# Tuning a nanobody against a rhodanese-like protein

The target is a rhodanese-like domain-containing protein from Burkholderiales: MTRISAKEAQQLQAQGAVVVDTRTEKEFKAKRIRGAVLAAYMEKSLKDVAFNAAQDDFQAFDKVSLDKTKPVIFACNGAECWKSYKAAKVAAAKGFKSVYWLRGGLPEWDAGGLPTEGG

The starting nanobody, numbered sequentially along its chain: QVQLQESGGGLVQAGGSLRLSCAASGNIAGIRTAGWYRQAPGKEREFVAGILLDGGWYADSVKGRFTISRDNAKNTVYLQMNSLKPEDTAVYYCAALDSETGIEYWGQGTQVTVSS

Predicted structure:
């Protein structure tokens, strides 16, 4: 997987990439990246690059039914949120070809003045 | 001042191949992400292919026939178009982000015409 900026995420989204919001449904409804789809990542594993994905619940992602040949972007609440990193690793293991990590998440997107939804 | 210039367009028979190039010039820091788009007469511009570093993806209508690539040393992005069909006839545009500033640049377009 590859780390990207909010500007790169916006360009990829215009090219058909889907932004997957890994936060809670409550957070998603309140404010989100425009066009994002929710797949909440239920994190129980340690915040570690060697995390055990079997401890976590990311079944929500299977229900989104995305095309594995198209780019997918995972986002959360910024650099301290491990959910988007873990989600990206899980998606790569499931055979997604182009997996991107917007580490800055909604905060970077919003700070760049990019369009949001919710409320 | 950054400029993108497409080349490699032209007239080709159905089933043929063309390779488009998109070369960036001027004070661009680099290209991490770029894309190819096309616009046929009377239609809206549509996405064709995108690339970020070495990962590429495609519109369904061209998947398996077109390949996007880049040469980082030359700040150039390519579109290899194989098995061309008359419905691929369009003006093809490239767009790229400056890797440092995030500014998006567009080329002026190159015509591709596929005869039956």
């Amino acid at each position: 997987m590859t780390r990207i900026s909010a500007k790169e995420a916006q360009q990829l989204q215009a090219q058909g990439a889907v932004v997957v919001d890994t936060r809670t449904e409550k957070e998603f409804k309140a404010k989100r990246i425009r066009g994002a789809v929710l797949a909440a990542y239920m994190e129980k594993s340690l915040k570690d690059v060697a995390f055990n994905a079997a401890q976590d619940d990311f079944q929500a992602f299977d229900k989104v039914s995305l095309d594995k040949t198209k780019p997918v972007i995972f986002a959360c609440n910024g650099a301290e949120c491990w959910k988007s990193y873990k989600a990206a690793k899980v998606a790569a293991a499931k055979g997604f070809k182009s997996v991107y990590w917007l580490r800055g998440g909604l905060p970077e997107w919003d700070a760049g003045g990019l369009p949001t939804e919710g409320g | 001042q950054v400029q993108l210039q497409e080349s490699g367009g032209g007239l080709v028979q159905a089933g043929g191949s063309l390779r488009l190039s998109c070369a960036a010039s001027g004070n661009i820091a680099g290209i991490r992400t770029a894309g190819w788009y096309r616009q046929a007469p009377g239609k809206e511009r549509e996405f064709v292919a995108g690339i970020l570093l070495d990962g590429g993806w495609y519109a369904d209508s061209v998947k398996g026939r077109f390949t996007i690539s880049r040469d980082n040393a030359k700040n150039t992005v390519y579109l290899q178009m194989n098995s061309l069909k008359p419905e691929d006839t369009a003006v093809y545009y490239c767009a790229a982000l400056d890797s440092e500033t995030g500014i998006e640049y567009w080329g002026q377009g190159t015509q591709v015409t596929v005869s039956s």

Structures and mutation effects here all come from computer predictions, not measurements.

## Round 1: Gly55Trp/Ala96Asn

The binder's Gly55, in CDR2, grazes target Tyr100, and Ala96, in CDR3, grazes target Gln11. Should we worry that Gly55Trp/Ala96Asn might wreck binding?

Yes, binding is predicted to worsen sharply, and no reliable complex emerges. Either larger side chain may crowd its surroundings. The starting design remains the running best.

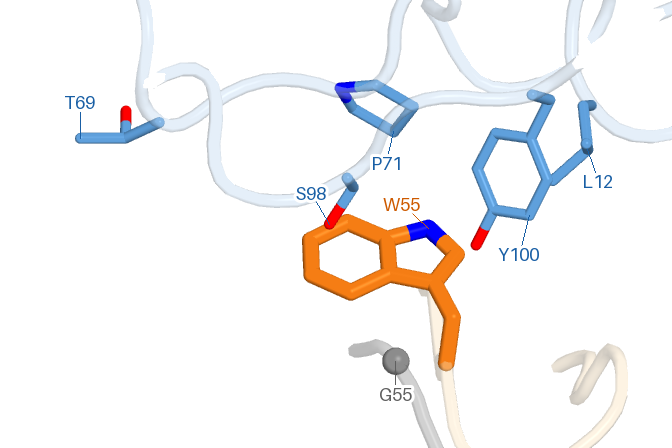
Gly55Trp near target Leu12, Pro71, Ser98 and Tyr100, with the old side chain gray, the new one orange and target residues blue. Here and below, any dashes link polar atoms that lie close in one sampled model; only those that persist from model to model count as bonds in the text.

## Round 2: Tyr58Arg/Gly102Ser

Tyr58 in CDR2 lightly touches target Lys70, as Gly102 in CDR3 does target Lys7. What's the verdict on Tyr58Arg/Gly102Ser?

Unfavorable: predicted binding is weaker, so the pair is dropped. Ser102 settles against Lys7, but binder Lys63 loses its hydrogen bond to target Thr69. Arg58 still only skims Lys70, where a second positive charge may be unwelcome.

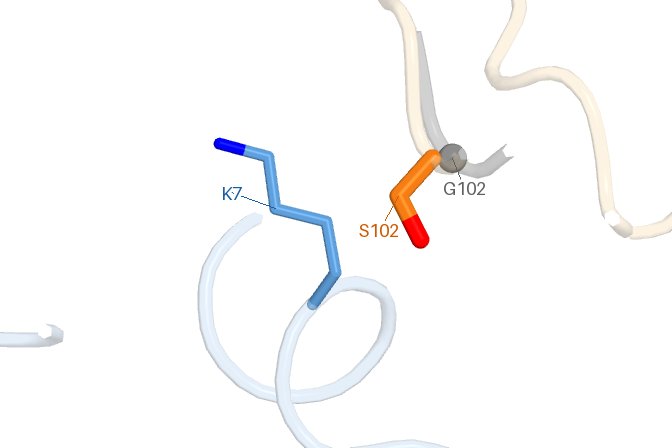
Gly102Ser beside target Lys7.

## Round 3: Leu97Trp/Glu100Tyr

In CDR3, Leu97 rests on the target's helical Glu8 and Gln11, while Glu100 has no lasting contact. Can Leu97Trp/Glu100Tyr be regarded as beneficial?

Yes, it is predicted to help, and it becomes the running best. Trp97 lies against Gln11 and hydrogen-bonds to it, which leucine's side chain cannot do. The binder's new Tyr100 only brushes target Lys7, while Ser99 gains hydrogen bonds to target Ser5 and Glu8. The loop may simply sit better as a whole.

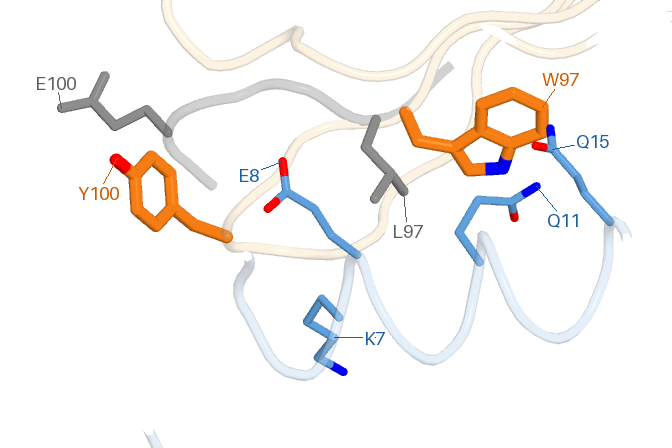
Leu97Trp/Glu100Tyr with target Lys7, Glu8, Gln11 and Gln15.

## Round 4: Gly55Ser/Ser99Arg

Gly55 just reaches target Tyr100. Ser99 hydrogen-bonds to target Glu8 and, through the backbone, to Ser5. Could Gly55Ser/Ser99Arg cost the binder some grip?

No, the predicted grip tightens, and both mutations join the running best. Ser55 hydrogen-bonds to Ser98 on a target strand, and Arg99 keeps the backbone bond while forming a salt bridge with Glu8. These polar gains seem to outweigh binder Leu52 slipping off target Ile4 and Glu8.

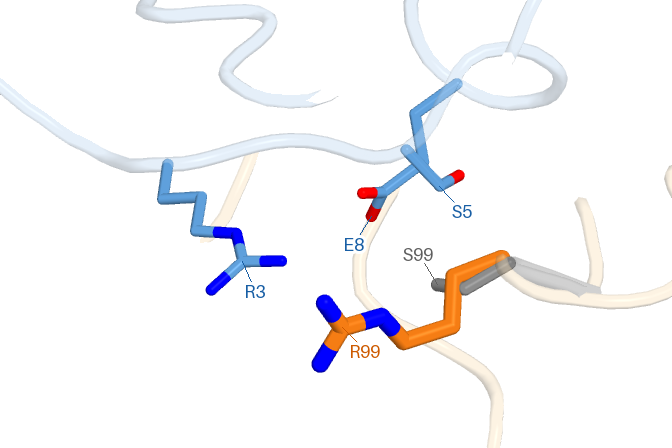
Ser99Arg with target Arg3, Ser5 and Glu8.

## Round 5: Leu52Gly/Thr101Ser

Leu52 in CDR2 nestles against target Leu12 and Tyr100, and Thr101 in CDR3 skims target Lys7. Could Leu52Gly/Thr101Ser give a tighter hold?

No, the predicted hold is far looser, with no dependable docking, and the pair is discarded. Losing leucine's cover over a hydrophobic patch is the likelier cause, though Thr101Ser may contribute.

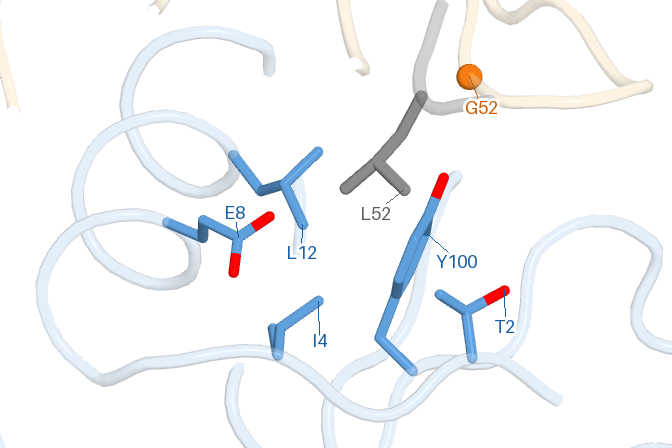
Leu52Gly with target Ile4, Glu8, Leu12 and Tyr100.

## Round 6: Arg32Ile/Thr33Met

In CDR1, Arg32 forms a salt bridge with target Glu8 and a hydrogen bond to the backbone of target Arg3. Thr33 now sits loosely by the target helix, from Glu8 to Gln15. Is there reason to fear Arg32Ile/Thr33Met?

Yes, predicted binding collapses and the binder finds no convincing position. Isoleucine can make neither of arginine's polar contacts, a plausible cause, while methionine's part is unclear. Neither is kept.

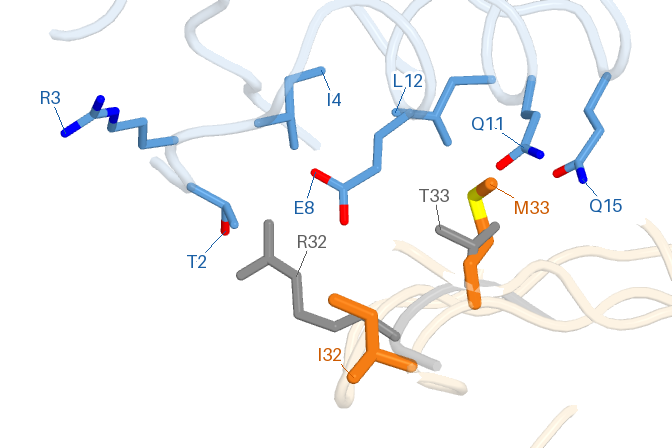
Arg32Ile/Thr33Met with target Arg3, Glu8, Gln11, Leu12 and Gln15.

## Round 7: Thr33Ser/Leu52Phe

Thr33 skims the target helix, and Leu52 leans on target Leu12 and Tyr100. How does Thr33Ser/Leu52Phe fare?

Unfavorably: modelled binding weakens, and the running best stands. Ser33 only grazes target Gln11 and Gln15. Phe52 extends to target Ile4 and Glu8, but Ser55 loses its bond to target Ser98 and binder Trp57 leaves target Tyr100. The ring may displace its neighbors.

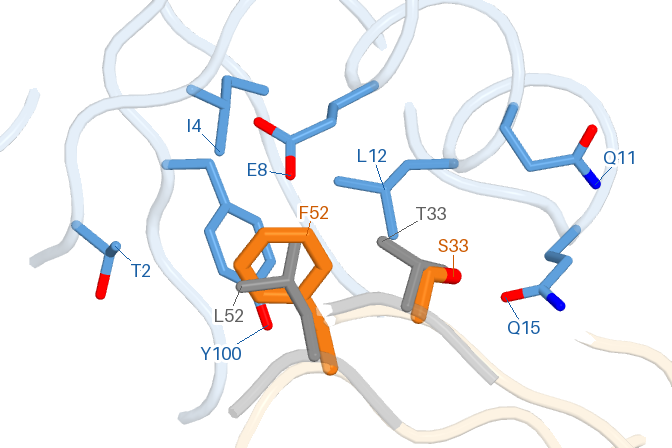
Thr33Ser/Leu52Phe with target Ile4, Glu8, Gln11, Leu12, Gln15 and Tyr100.

## Round 8: Ser55Gly/Trp97Leu

Ser55 hydrogen-bonds to target Ser98, and Trp97 to target Gln11. Does restoring the original residues with Ser55Gly/Trp97Leu benefit binding?

No, it is predicted to be highly detrimental and is set aside. Leu97 spreads across target Lys7, Glu8 and Gln11, but both hydrogen bonds vanish, as does Arg99's backbone bond to target Ser5. Wider contact apparently cannot make up for them.

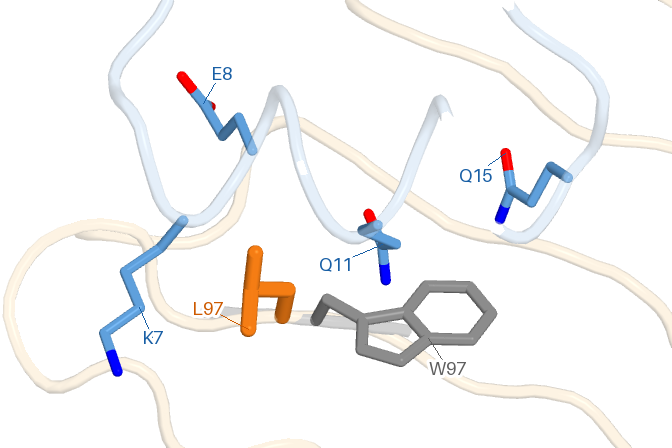
Trp97Leu with target Lys7, Glu8, Gln11 and Gln15.

## Round 9: Leu52Asn/Tyr100His

Leu52 covers target Leu12 and Tyr100, while the binder's own Tyr100 brushes target Lys7. Could Leu52Asn/Tyr100His loosen the grip?

Yes, the predicted grip loosens greatly, leaving no trustworthy complex, so the pair goes. Asparagine is roughly leucine's size but polar, which probably suits this greasy patch poorly. Histidine's effect cannot be separated out.

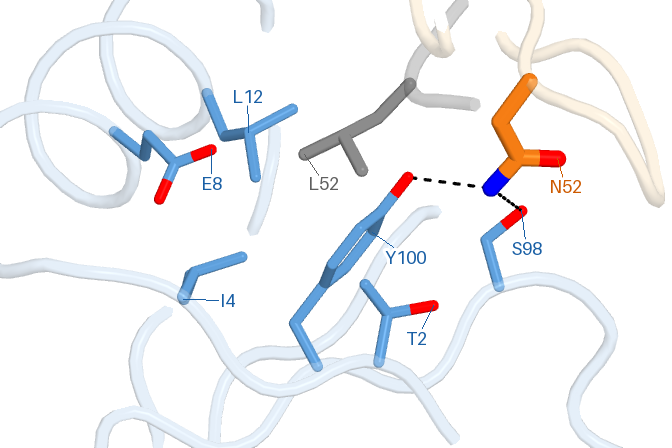
Leu52Asn with target Ile4, Glu8, Leu12 and Tyr100.

## Round 10: Gly50Ala/Arg99Lys

Gly50 in CDR2 grazes target Gln15, and Arg99 pairs with target Glu8. Might Gly50Ala/Arg99Lys tighten the hold?

No, the modelled hold is much looser, and neither stays. Lys99 keeps the backbone bond to target Ser5 but forms no salt bridge. Binder Trp57 also loses its hydrogen bond to Gln15 and its contact with target Tyr100, perhaps nudged by the new methyl at position 50.

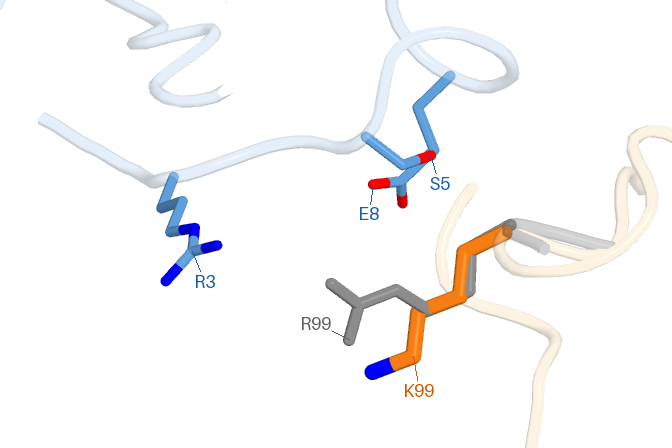
Arg99Lys with target Arg3, Ser5 and Glu8.

## Round 11: Ile28Thr/Thr33His

In CDR1, Ile28 makes no consistent contact, and Thr33 only skims the target helix. Should Ile28Thr/Thr33His worry us?

No, it is expected to enhance binding, and this is the new running best. His33 fits against target Gln11, Leu12 and Gln15 and hydrogen-bonds to Gln15, although Arg99 loses its backbone bond to target Ser5. Thr28 stays clear of the target, so histidine's polar ring is the likelier contributor.

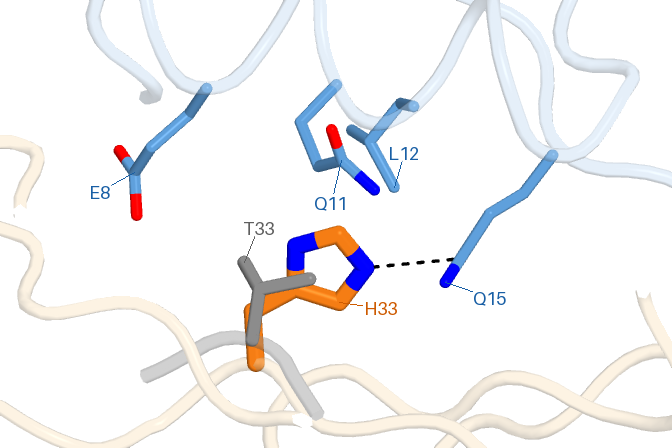
Thr33His with target Glu8, Gln11, Leu12 and Gln15.

## Round 12: Ser55Gly/Trp97Leu

With His33 in place, Ser55 only brushes target Lys97, Ser98 and Tyr100, and Trp97 rests on target Gln11 without a hydrogen bond. What's the verdict on Ser55Gly/Trp97Leu now?

Unfavorable: predicted binding is much weaker, and the reversal is rejected. Gly55 grazes only Tyr100, and Leu97 again spans target Lys7, Glu8 and Gln11. Hydrogen bonds therefore cannot be the whole story of round 8, and shape may matter too.

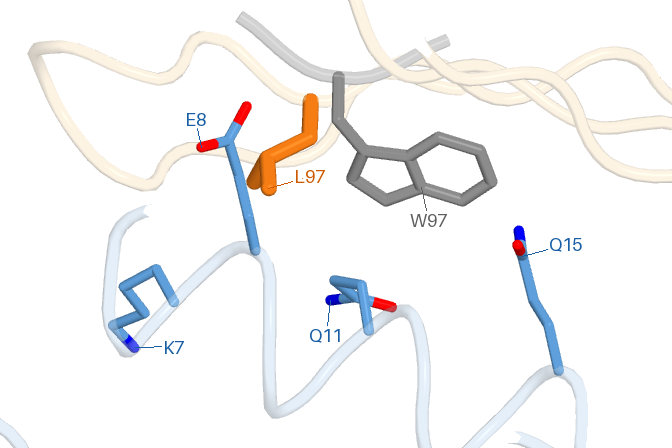
Trp97Leu beside target Lys7, Glu8, Gln11 and Gln15.

## Round 13: Ala34Thr/Trp57Thr

Ala34 in CDR1 grazes target Gln15. Trp57 in CDR2 hydrogen-bonds to Gln15 and also covers target Leu12, Pro71, Ser98 and Tyr100. Is Ala34Thr/Trp57Thr good for engaging the target?

No, it is computed to be very harmful and is dropped. Thr57 holds only Pro71, Thr34 has no stable contact, and binder Lys63 loses its salt bridge with target Asp67. Threonine seems too small to bridge helix, loop and strand as tryptophan does.

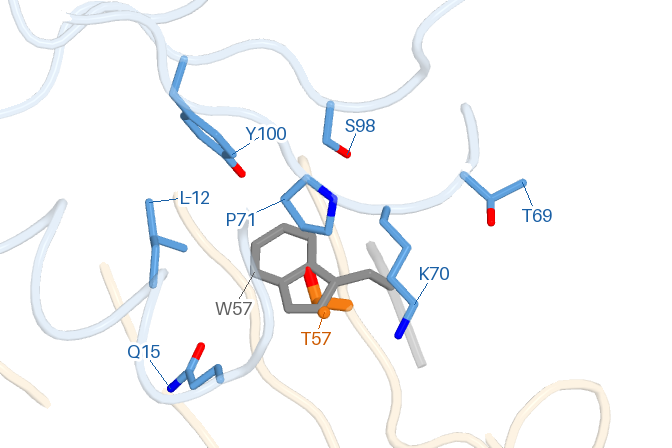
Trp57Thr with target Leu12, Gln15, Pro71, Ser98 and Tyr100.

## Round 14: Leu52Tyr/Trp57Phe

Leu52 and Trp57 share target Leu12 and Tyr100. Could Leu52Tyr/Trp57Phe cost some grip?

Yes, the predicted grip loosens drastically, with no credible binding position, and the running best stands. Phenylalanine lacks the ring nitrogen needed to bond to target Gln15, and tyrosine may fit leucine's space poorly.

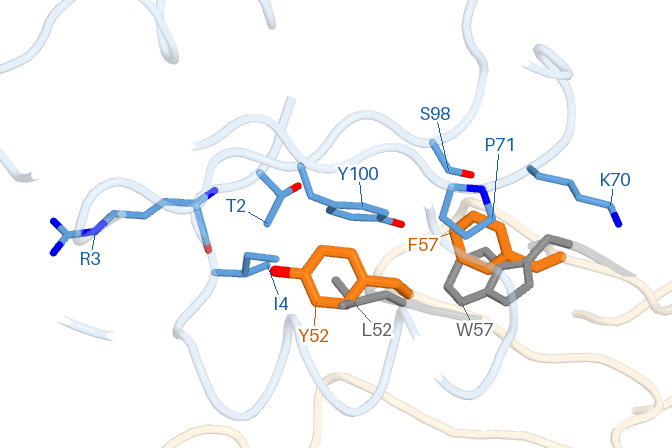
Leu52Tyr/Trp57Phe laid onto the earlier design's pose, near target Ile4, Pro71, Ser98 and Tyr100.

## Round 15: Arg32Lys/Gly102Glu

Arg32 links target Glu8 and the Arg3 backbone, and Gly102 skims target Lys7. Could Arg32Lys/Gly102Glu secure a firmer hold?

No, the predicted hold is looser, so both are left behind. Glu102 meets Lys7 and Arg99 regains a salt bridge with Glu8, but Lys32 makes no lasting contact. Charge alone seems insufficient, with arginine's reach and forked tip probably mattering.

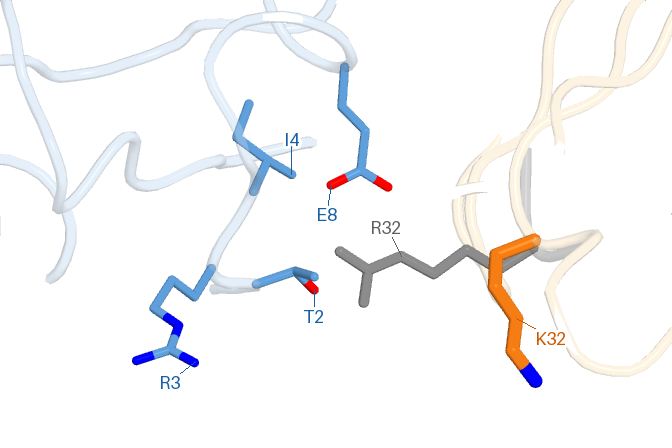
Arg32Lys with target Thr2, Arg3, Ile4 and Glu8.

## Round 16: Leu53Phe/Ser55Gly

In CDR2, Leu53 grazes target Thr2, and Ser55 brushes target Lys97, Ser98 and Tyr100. Might Leu53Phe/Ser55Gly damage binding?

Yes, binding is predicted to worsen, and the pair is not kept. Yet Phe53 settles on Thr2, Leu52 reaches target Ile4, and backbone hydrogen bonds appear from Leu52 to target Tyr100 and from Gly56 to target Ser98. The contacts don't explain this loss.

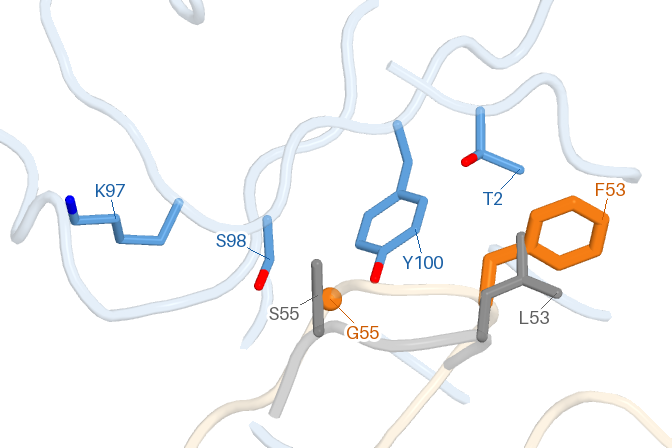
Leu53Phe/Ser55Gly with target Thr2, Lys97, Ser98 and Tyr100.

## Round 17: Thr28Ile/Trp97Leu

Thr28 stays off the target, while Trp97 lies on target Gln11. Where does Thr28Ile/Trp97Leu leave binding?

Weaker, by prediction, so nothing changes. Ile28 makes no firm contact either, and Leu97 touches target Lys7, Glu8 and Gln11. With position 28 out of the interface, this is the clearest hint that tryptophan's broad ring suits position 97.

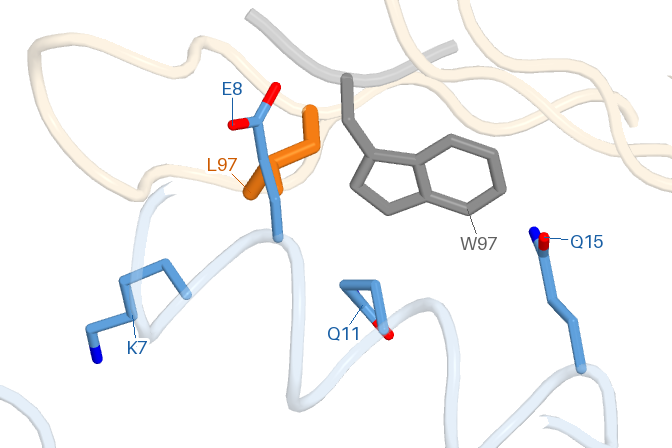
Trp97Leu near target Lys7, Glu8, Gln11 and Gln15.

## Round 18: Trp97Leu/Arg99Ser

Trp97 leans on target Gln11, and Arg99 now only brushes target Ser5 and Glu8. Can Trp97Leu/Arg99Ser be counted a benefit?

No, it is predicted to be strongly detrimental and is discarded. Leu97 contacts Glu8 and Gln11, and Ser99 rests on Glu8. The drop exceeds round 17's, suggesting that Arg99 helps even at a distance, perhaps through attraction to Glu8.

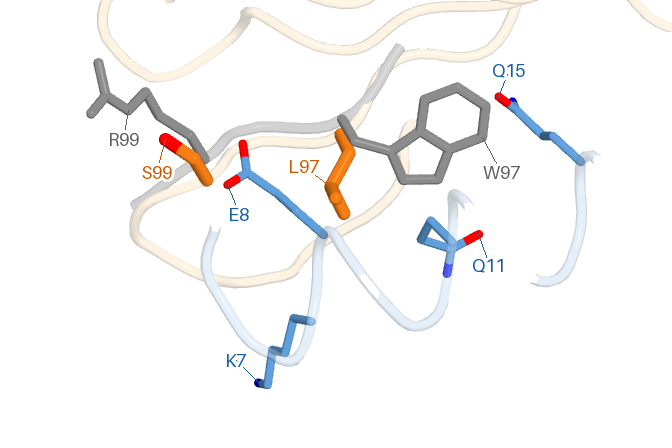
Trp97Leu/Arg99Ser with target Lys7, Glu8, Gln11 and Gln15.

## Round 19: Leu52Tyr/Gly102Ala

Leu52 sits against target Leu12 and Tyr100, and Gly102 skims target Lys7. Could Leu52Tyr/Gly102Ala weaken the grip?

Yes, the modelled grip loosens greatly, and the pair is dropped. Ala102 meets Lys7, while Tyr52 leaves Leu12, reaches target Ile4 and hydrogen-bonds to target Glu8. Arg32 loses its links to target Arg3 and Glu8, and Trp57 leaves target Tyr100. Tyrosine probably intrudes on both neighbors.

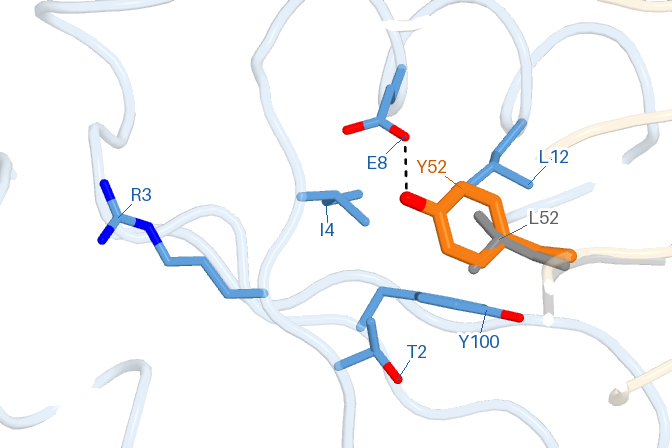
Leu52Tyr with target Arg3, Ile4, Glu8, Leu12 and Tyr100.

## What this target wants

The best design overall comes from round 11 and carries Ile28Thr/Thr33His/Gly55Ser/Leu97Trp/Ser99Arg/Glu100Tyr. Its interface is modelled with confidence, and it is predicted to bind far better than the start.

Its sequence is: QVQLQESGGGLVQAGGSLRLSCAASGNTAGIRHAGWYRQAPGKEREFVAGILLDSGWYADSVKGRFTISRDNAKNTVYLQMNSLKPEDTAVYYCAAWDRYTGIEYWGQGTQVTVSS

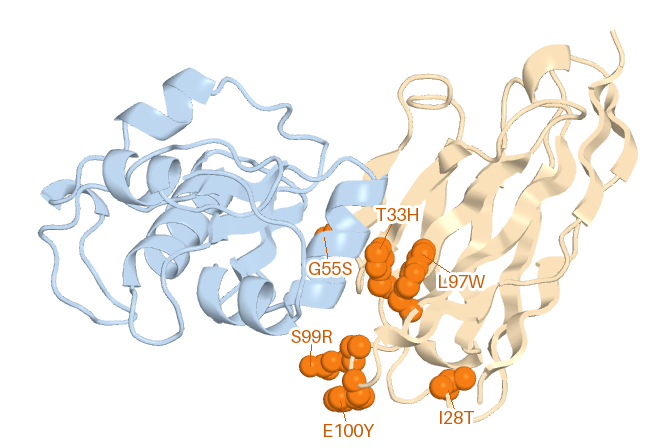
The final complex, with the target pale blue, the binder pale orange and side chains that differ from the start as orange spheres.

Mutations always came in pairs, so single-position preferences are inferences. Along the target's helix, the predictions favor rings that can also hydrogen-bond: His33 and Trp57 at target Gln15, and Trp97 over target Gln11. They favor arginine at binder position 32, linking target Glu8 and the Arg3 backbone, and at 99, near Glu8.

The hydrophobic patch of target Leu12 and Tyr100 is best served by binder Leu52 beside Trp57, with a small, polar Ser55 near target Ser98. The framework contributes too, though it was never varied: Tyr37 and Phe47 meet target Gln15, while Asp60 and Lys63 form salt bridges with target Lys70 and Asp67.

The predictions argue against shrinking Trp57 or Trp97, trading either arginine for lysine, or making position 52 tiny, polar or aromatic. Larger residues at 102 reach target Lys7 but never come with a gain. Added contacts count for little when they unseat the ones already carrying the interface.